Side-chain swaps in a nanobody against a Crp/Fnr family regulator

The target is a Crp/Fnr family transcriptional regulator from Burkholderiales: MPNRIIDDIDKVALLKQSWLEGYPDQVVEDAAACASLRAVEDGTLLHARGAEADGFYTIARGAVRFTRTTADGHATTIAVLDAPSCFGEISLFDGLPRSHDGHASGPTVLLFHAKTDFQRLLARHPAIYECFAKMLCLRLRTTFDLVEEAATAPLPQRLARRMLELAHIAPSAMNVATLARGREVPLTQEELGHLLGKSRQSIAKLLRQWEQNGLVKTKYGRVSIRQPQSLGRIAYPERTTVQRKAAPSMSHDTRDDKDSP

The starting nanobody, numbered sequentially along its chain, is: QLQLVESGGGLVQAGGSLRLSCTASGRAVVMGWFRQGPGKEREFVAKIFWNGSLTYYADSVKGRFTISRDNAKNTLYLQMNSLKSEDTAVYYCAAKFPRGLLSLFRWSSWGKGTRVTVSS

Backbone model:
Amino acid sequence: MPNRIIDDIDKVALLKQSWLEGYPDQVVEDAAACASLRAVEDGTLLHARGAEADGFYTIARGAVRFTRTTADGHATTIAVLDAPSCFGEISLFDGLPRSHDGHASGPTVLLFHAKTDFQRLLARHPAIYECFAKMLCLRLRTTFDLVEEAATAPLPQRLARRMLELAHIAPSAMNVATLARGREVPLTQEELGHLLGKSRQSIAKLLRQWEQNGLVKTKYGRVSIRQPQSLGRIAYPERTTVQRKAAPSMSHDTRDDKDSP
Amino acid sequence: QLQLVESGGGLVQAGGSLRLSCTASGRAVVMGWFRQGPGKEREFVAKIFWNGSLTYYADSVKGRFTISRDNAKNTLYLQMNSLKSEDTAVYYCAAKFPRGLLSLFRWSSWGKGTRVTVSS
Repeated sequence: MPNRIIDDIDKVALLKQSWLEGYPDQVVEDAAACASLRAVEDGTLLHARGAEADGFYTIARGAVRFTRTTADGHATTIAVLDAPSCFGEISLFDGLPRSHDGHASGPTVLLFHAKTDFQRLLARHPAIYECFAKMLCLRLRTTFDLVEEAATAPLPQRLARRMLELAHIAPSAMNVATLARGREVPLTQEELGHLLGKSRQSIAKLLRQWEQNGLVKTKYGRVSIRQPQSLGRIAYPERTTVQRKAAPSMSHDTRDDKDSP
Repeated sequence: QLQLVESGGGLVQAGGSLRLSCTASGRAVVMGWFRQGPGKEREFVAKIFWNGSLTYYADSVKGRFTISRDNAKNTLYLQMNSLKSEDTAVYYCAAKFPRGLLSLFRWSSWGKGTRVTVSS
């Protein structure tokens, strides 16, 4: 069964959808040739915090949950990545140990580049460093946005944003007819709680309110988005810009002060 | 958030040229073009970073298509030269505006597309 799943994975197509999008075919072929596919079961540990980096991973199917365990034994979810995301590059570039525990979330297929193969690939094709530089810049700015959101945004906005993101629904595309059928969010209410640093009860209460208003539907621990435009307005409420640059305005009062300076 | 509106599609003879435009409601870090031909899956055509210095093309269009942007107008362009019948497709403007770690590799905003038909 796992080998049949691997046989169905096109490594070149995966890399073209992921970190080598837009690169010459020769670069993609070379990257595919030095990588191997691995199928793993739900809950498989892929990275241990503090471990030495073994290589670079691209998710072909499934997802990976990254966590940190606190001193009191609670796991806090830092991120969940799904296909066609990649990870493991930071430790390969800076030489420091893995920063998080990483577990497969559901049955998962990974494309693996061993450390030495990854290093040789980059030596042969230095242009790949540009994609990682841009990717790391985008990741850093996303981290800044998440820090701000955690400090300033109320739970309904944060939950709505994560649900739309997980369902791959961009706010600007919410008027297409296929969005009316709804999209399933691939996390349980408990997993959403871990992601947002909130209790499952807080998540469940809010989802119940949204379900009563027809925005979402819950079934067997899963959540589907029924009204993505309405959820998008919760996620990104319209605001009046307070300090907007505008053309110079005319004076409101025509009375002149007779004393000049 | 980001709204994308394509224009400039139409009917053109093989060997001809056409320029597509995409007006965005705001600035995106990466913008690009995709296309979907009859009975085919959507495929990557070209992308450009907001500073204009890095461009990427699918091999099938390299040397014939040029992507560019005007940051002052929030407008993305695709100049298509030496058009072939296999270029017939609906062309979609797309943008990456990463939000959250879960969408770093997703094109998060899409236009509704503009049709290009290349006749022989």

All structures and outcomes here are computed predictions, not measurements.

The first mutant is L54H/W107Y. Think of it as a predicted upgrade to binding. Binder H54 lies against target K134 as the leucine does, but adds a hydrogen bond, while Y107 preserves the tryptophan's hydrogen bond to target E21. A polar group plausibly suits the lysine better, although neither swap is tested alone. Both carry forward.

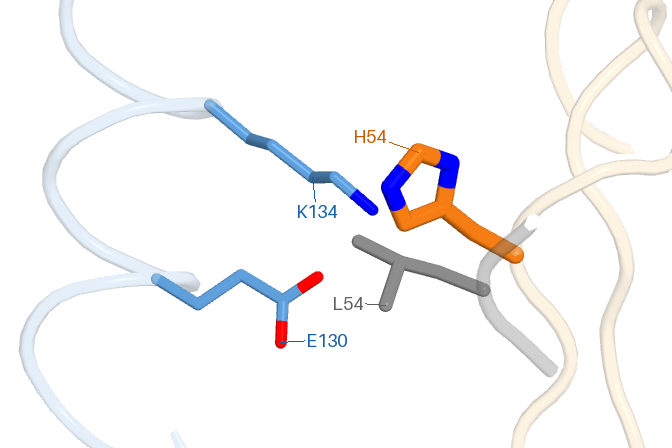
L54H near target E130 and K134, with the old side chain gray, the new one orange and target residues blue. Dashes in these pictures mark polar contacts in a single prediction; some don't hold up in repeat predictions, and the text doesn't count them.

My guess from the modelling is that the next swap, V29W, leaves binding about unchanged. The valine has no steady partner, whereas tryptophan reaches L138 on a target helix. The binder shifts, gaining a hydrogen bond to target E130 but losing contacts with target R139, D145 and L195. These changes may cancel, and V29 stays.

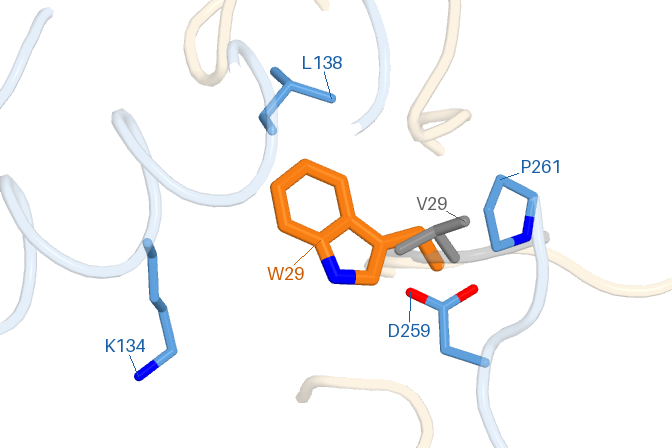
V29W beside target K134 and L138.

In terms of predicted binding, R99G/L102F puts the binder on par with the best design so far. Glycine gives up the arginine's salt bridge to target D145. Phenylalanine keeps the leucine's contacts with target V80 and L166, and trades E165 and H168 for A79 and L195. This largely hydrophobic patch seems able to accommodate a ring, but neither swap is kept.

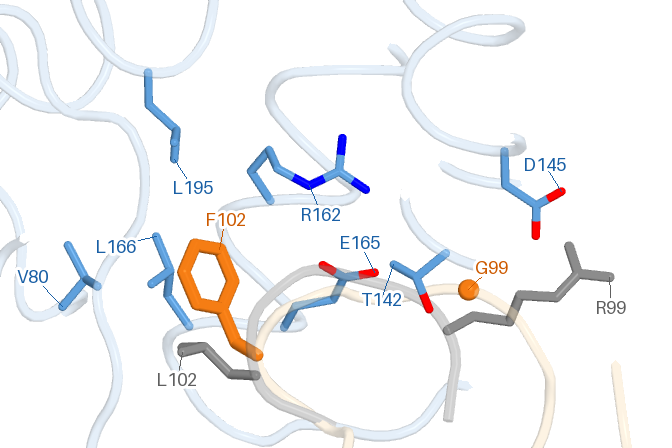
R99G/L102F among target V80, D145, L166 and L195.

Think of W50A/R99G as a neutral change in modelled binding. Binder W50 only grazes target D259, so alanine has little to lose. Glycine again removes the salt bridge to target D145 with no net cost, suggesting that the bridge is dispensable. The best design so far stands.

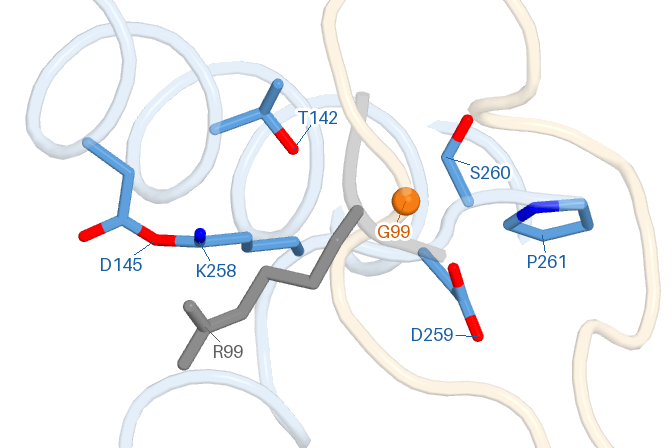
R99G near target T142, D145 and P261.

My guess from the prediction is that R106M greatly weakens binding. The arginine forms a salt bridge with D82 on a target strand and a hydrogen bond to the backbone of neighboring A83. Methionine makes neither and settles against target I169, while the binder shifts and loses contacts elsewhere. The arginine's charged, hydrogen-bonding tip probably helps hold the binding loop in place, and R106 stays.

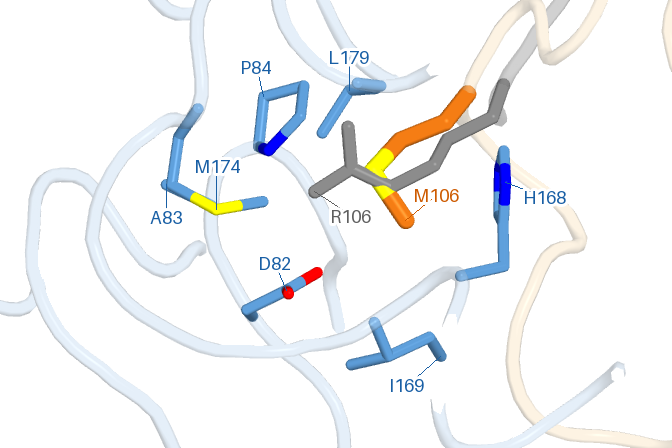
R106M with target D82, A83 and I169.

Y56K/K96Y/G100N is expected to make the binder inferior to the best design so far. At binder position 56, a hydrogen bond to target K134 gives way to a salt bridge with target E130, and N100 rests against target E165. However, Y96 loses the lysine's salt bridge to target E21 and merely brushes L138. Binder L101 also loses its hold on target E165 and L195. The losses seem to outweigh the gains, though no single swap can be blamed. None is kept.

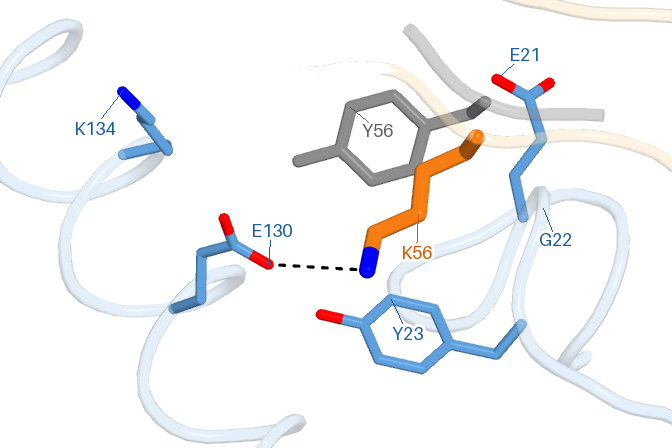
Y56K among target G22, Y23, E130 and K134.

Think of H54S as an upgrade to computed binding. Serine still hydrogen-bonds to target K134, without pressing a ring against it. The pose adjusts, and binder Y56 gains a hydrogen bond to target E130. A small polar side chain may let this face settle more comfortably against the helix. S54 joins Y107 in the best design so far.

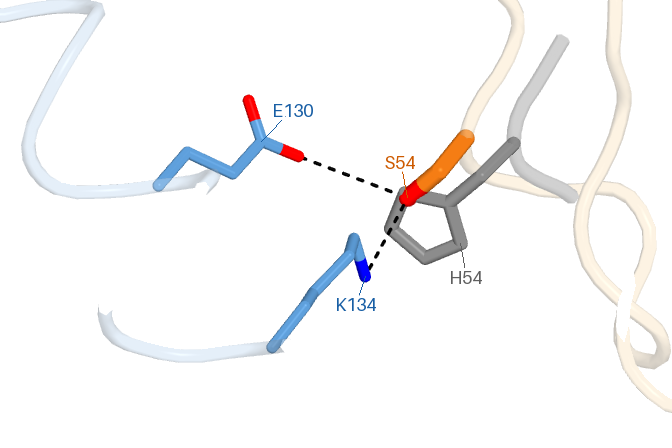
H54S beside target E130 and K134.

My guess, going by the computation, is that R27N/F105T/R106V sharply weakens binding. The mutant cannot be placed reliably on the target, so its contacts are unknown. Beforehand, binder R27 has no steady partner, F105 nestles among target S18, W19, P84 to C86 and M135, and R106 bonds to target D82, A83 and H168. Given R106M, losing the arginine is a likely cause, though the other swaps may contribute. All are dropped.

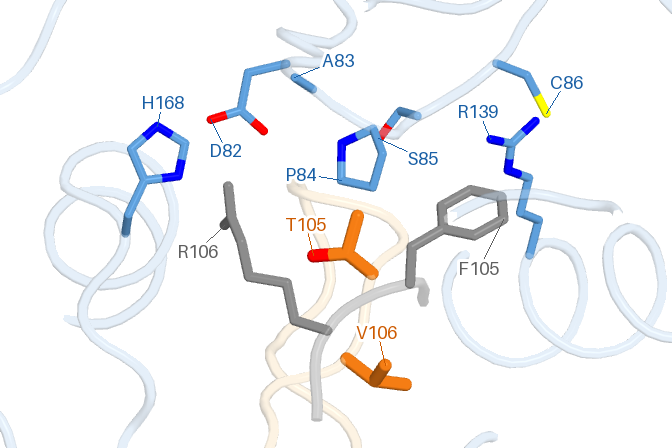
F105T/R106V laid onto the earlier design's pose, near target D82, P84, C86 and H168.

In terms of modelled binding, Y56N/R99W falls below the best design so far. Arginine at binder position 99 bonds to the backbone of target K258, whereas tryptophan spreads across a surface including target L164, I169, P171 and Y236, and the binder moves. Meanwhile, N56 stays with target G22 but loses the tyrosine's contact with Y23 and hydrogen bond to E130. Either swap could be responsible, and neither is kept. Broad new contact does not guarantee a better interface.

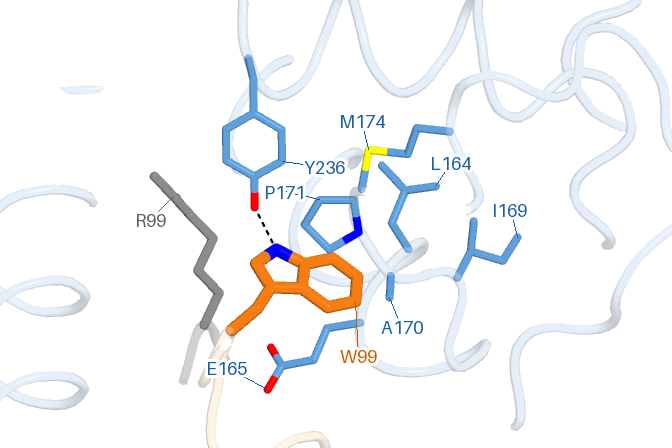
R99W against target L164, I169, P171 and Y236.

Think of S54W/L102H as a predicted downgrade to binding. Tryptophan leans on target K134 without the serine's hydrogen bond. Histidine keeps the leucine's contact with target L81 and bonds to the backbone of target E165 and L166, but neighboring binder L101 loses its own bond to E165. A cost for bulk at position 54 would agree with H54S, although the two swaps are not separated here. Both are set aside.

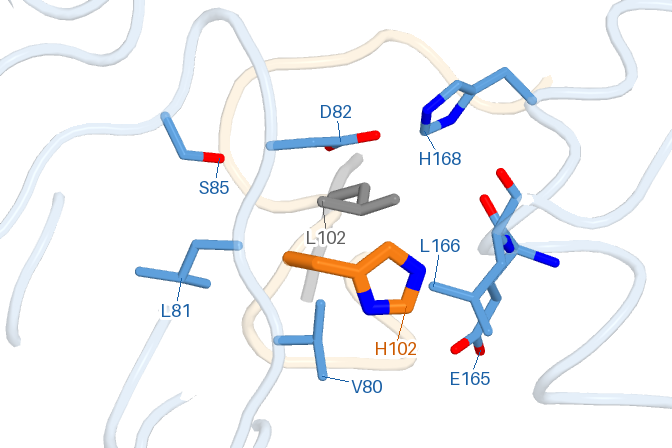
L102H among target L81, E165 and L166.

My guess from the modelling is that W50A/R99S/F105S strengthens binding. Binder position 50 has no steady contact before or after. S99 gives up the arginine's bond to target K258, and S105 retains only target P84 from the phenylalanine's broad patch. As the pose shifts, binder V29 meets target L138, P98 meets target T142, and G100 takes over the backbone hydrogen bond to target E165 from L101. Smaller side chains may let the loop seat better, but the credit belongs to the group. All three carry forward.

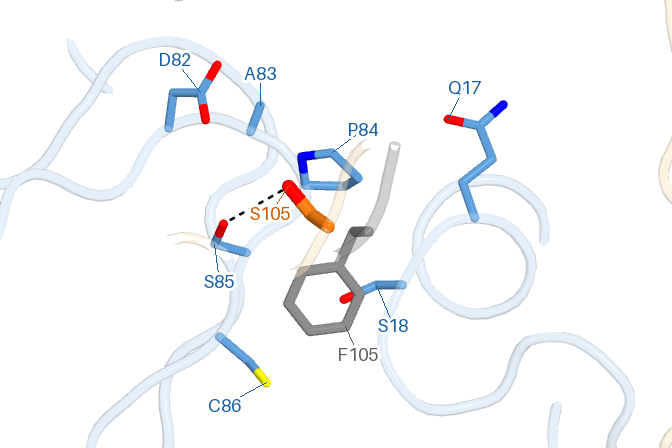
F105S near target S18, P84, S85 and C86.

Y56D/P98V/R106K is predicted to make the binder far inferior to the best design so far. No trustworthy pose emerges, leaving only the old contacts as clues. Binder Y56 engages target G22, Y23 and E130, P98 lies against target L138 and T142, and R106 now bonds to the backbone of target H168. Aspartate might repel E130, valine might loosen the loop, and lysine might miss the arginine's bonding geometry. These possibilities cannot be separated, and the mutant is dropped.

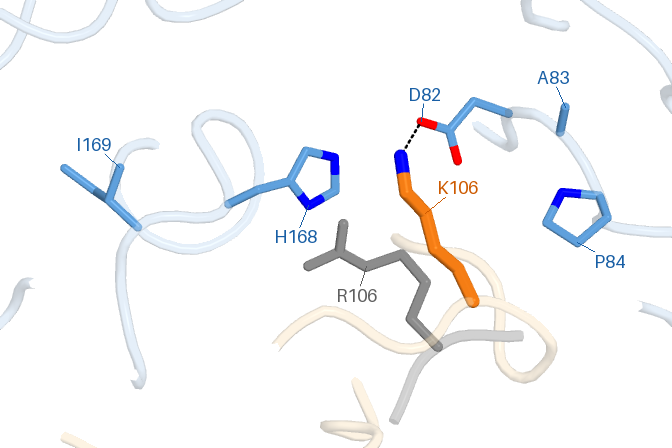
R106K near target D82, H168 and I169.

Think of L102I as a downgrade to expected binding. The leucine touches target A79 and T142, and its backbone hydrogen-bonds to target R139. Isoleucine only skims target L81, and binder L101 loses its backbone pairing with V80 on the target strand. The two side chains are equally large, but isoleucine branches closer to the backbone, which may disturb the loop's fit. L102 stays.

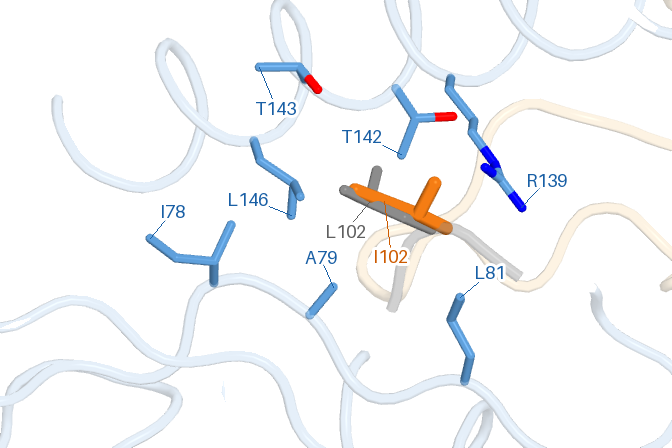
L102I among target A79, L81, R139 and T142.

My guess from the prediction is that F49M/L102I/L104K severely weakens binding. Methionine loses the phenylalanine's contact with target K134, and with I102 the bonds to target R139 and V80 again disappear. Binder L104 lies along the target helix at M135, L138 and R139, while its replacement makes only glancing contacts. Lysine probably suits neither the hydrophobic surface nor the positive R139, though its share of the loss is unknown. None of these swaps is kept.

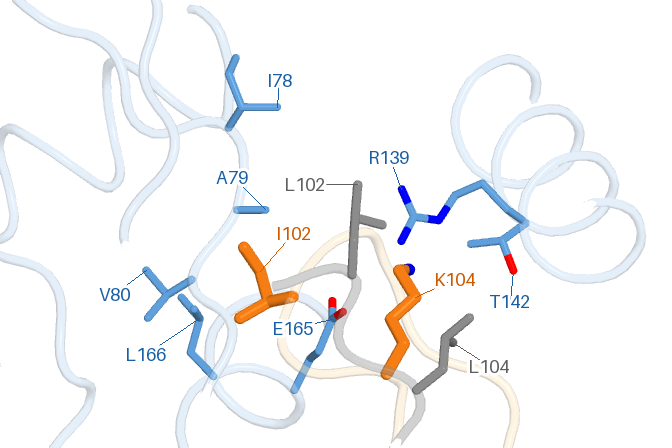
L102I/L104K near target V80, R139, T142 and E165, with the old binder laid onto the new pose.

In terms of computed binding, S99Y makes the binder inferior to the best design so far. Serine sits lightly beside target T142 and E165, whereas tyrosine reaches target R161 and hydrogen-bonds to R162 and Y236. The pose shifts, costing binder P98 its contact with target T142 and G100 its bond to target E165. The ring seems to win its contacts at its neighbors' expense, so S99 stays.

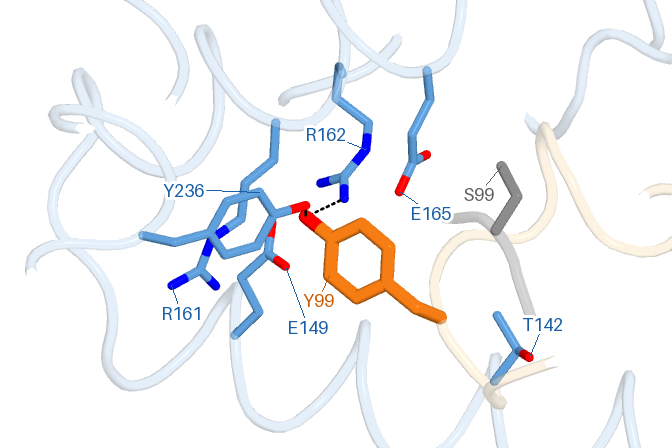
S99Y with target R161, R162, E165 and Y236.

The best design overall carries W50A/L54S/R99S/F105S/W107Y. It has a confidently modelled interface and is predicted to bind far better than the start: QLQLVESGGGLVQAGGSLRLSCTASGRAVVMGWFRQGPGKEREFVAKIFANGSSTYYADSVKGRFTISRDNAKNTLYLQMNSLKSEDTAVYYCAAKFPSGLLSLSRYSSWGKGTRVTVSS

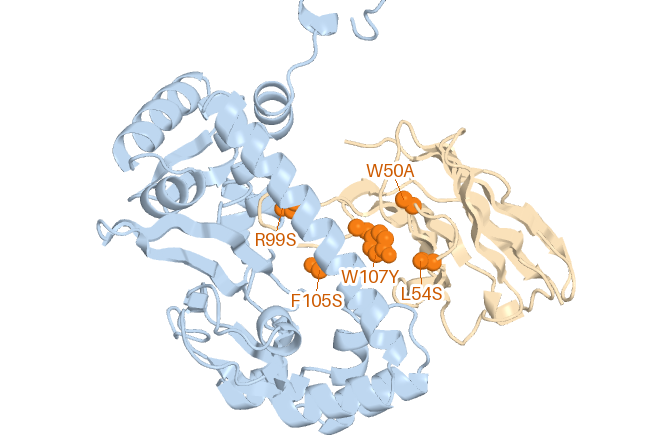
The whole final complex, with the target pale blue, the binder pale orange and side chains that differ from the start as orange spheres.

Against this target, the predictions favor a hydrophobic binder loop flanked by polar bonds. Binder L101 pairs with the target strand at V80, while P98, L102 and L104 cover the target helix from M135 to T142. Leucine suits position 102 better than isoleucine, although phenylalanine is tolerated alongside R99G. Binder S103 bonds to target D82 and S85, and position 106 favors arginine, whose partners vary with the pose among target D82, A83 and H168.

On the adjoining face, the predictions favor a small hydrogen-bonding residue at binder position 54, opposite target K134. The best design also keeps F49 against that lysine, Y56 between target Y23 and E130, and K47 and Y107 around target E21. Serine suffices at binder positions 99 and 105.

The clearest changes to avoid are replacing R106 with a nonpolar residue, putting isoleucine at 102 and placing a large aromatic at 99. Combined swaps also argue, less firmly, against bulk at 54, losing the tyrosine at 56 and a positive charge at 104.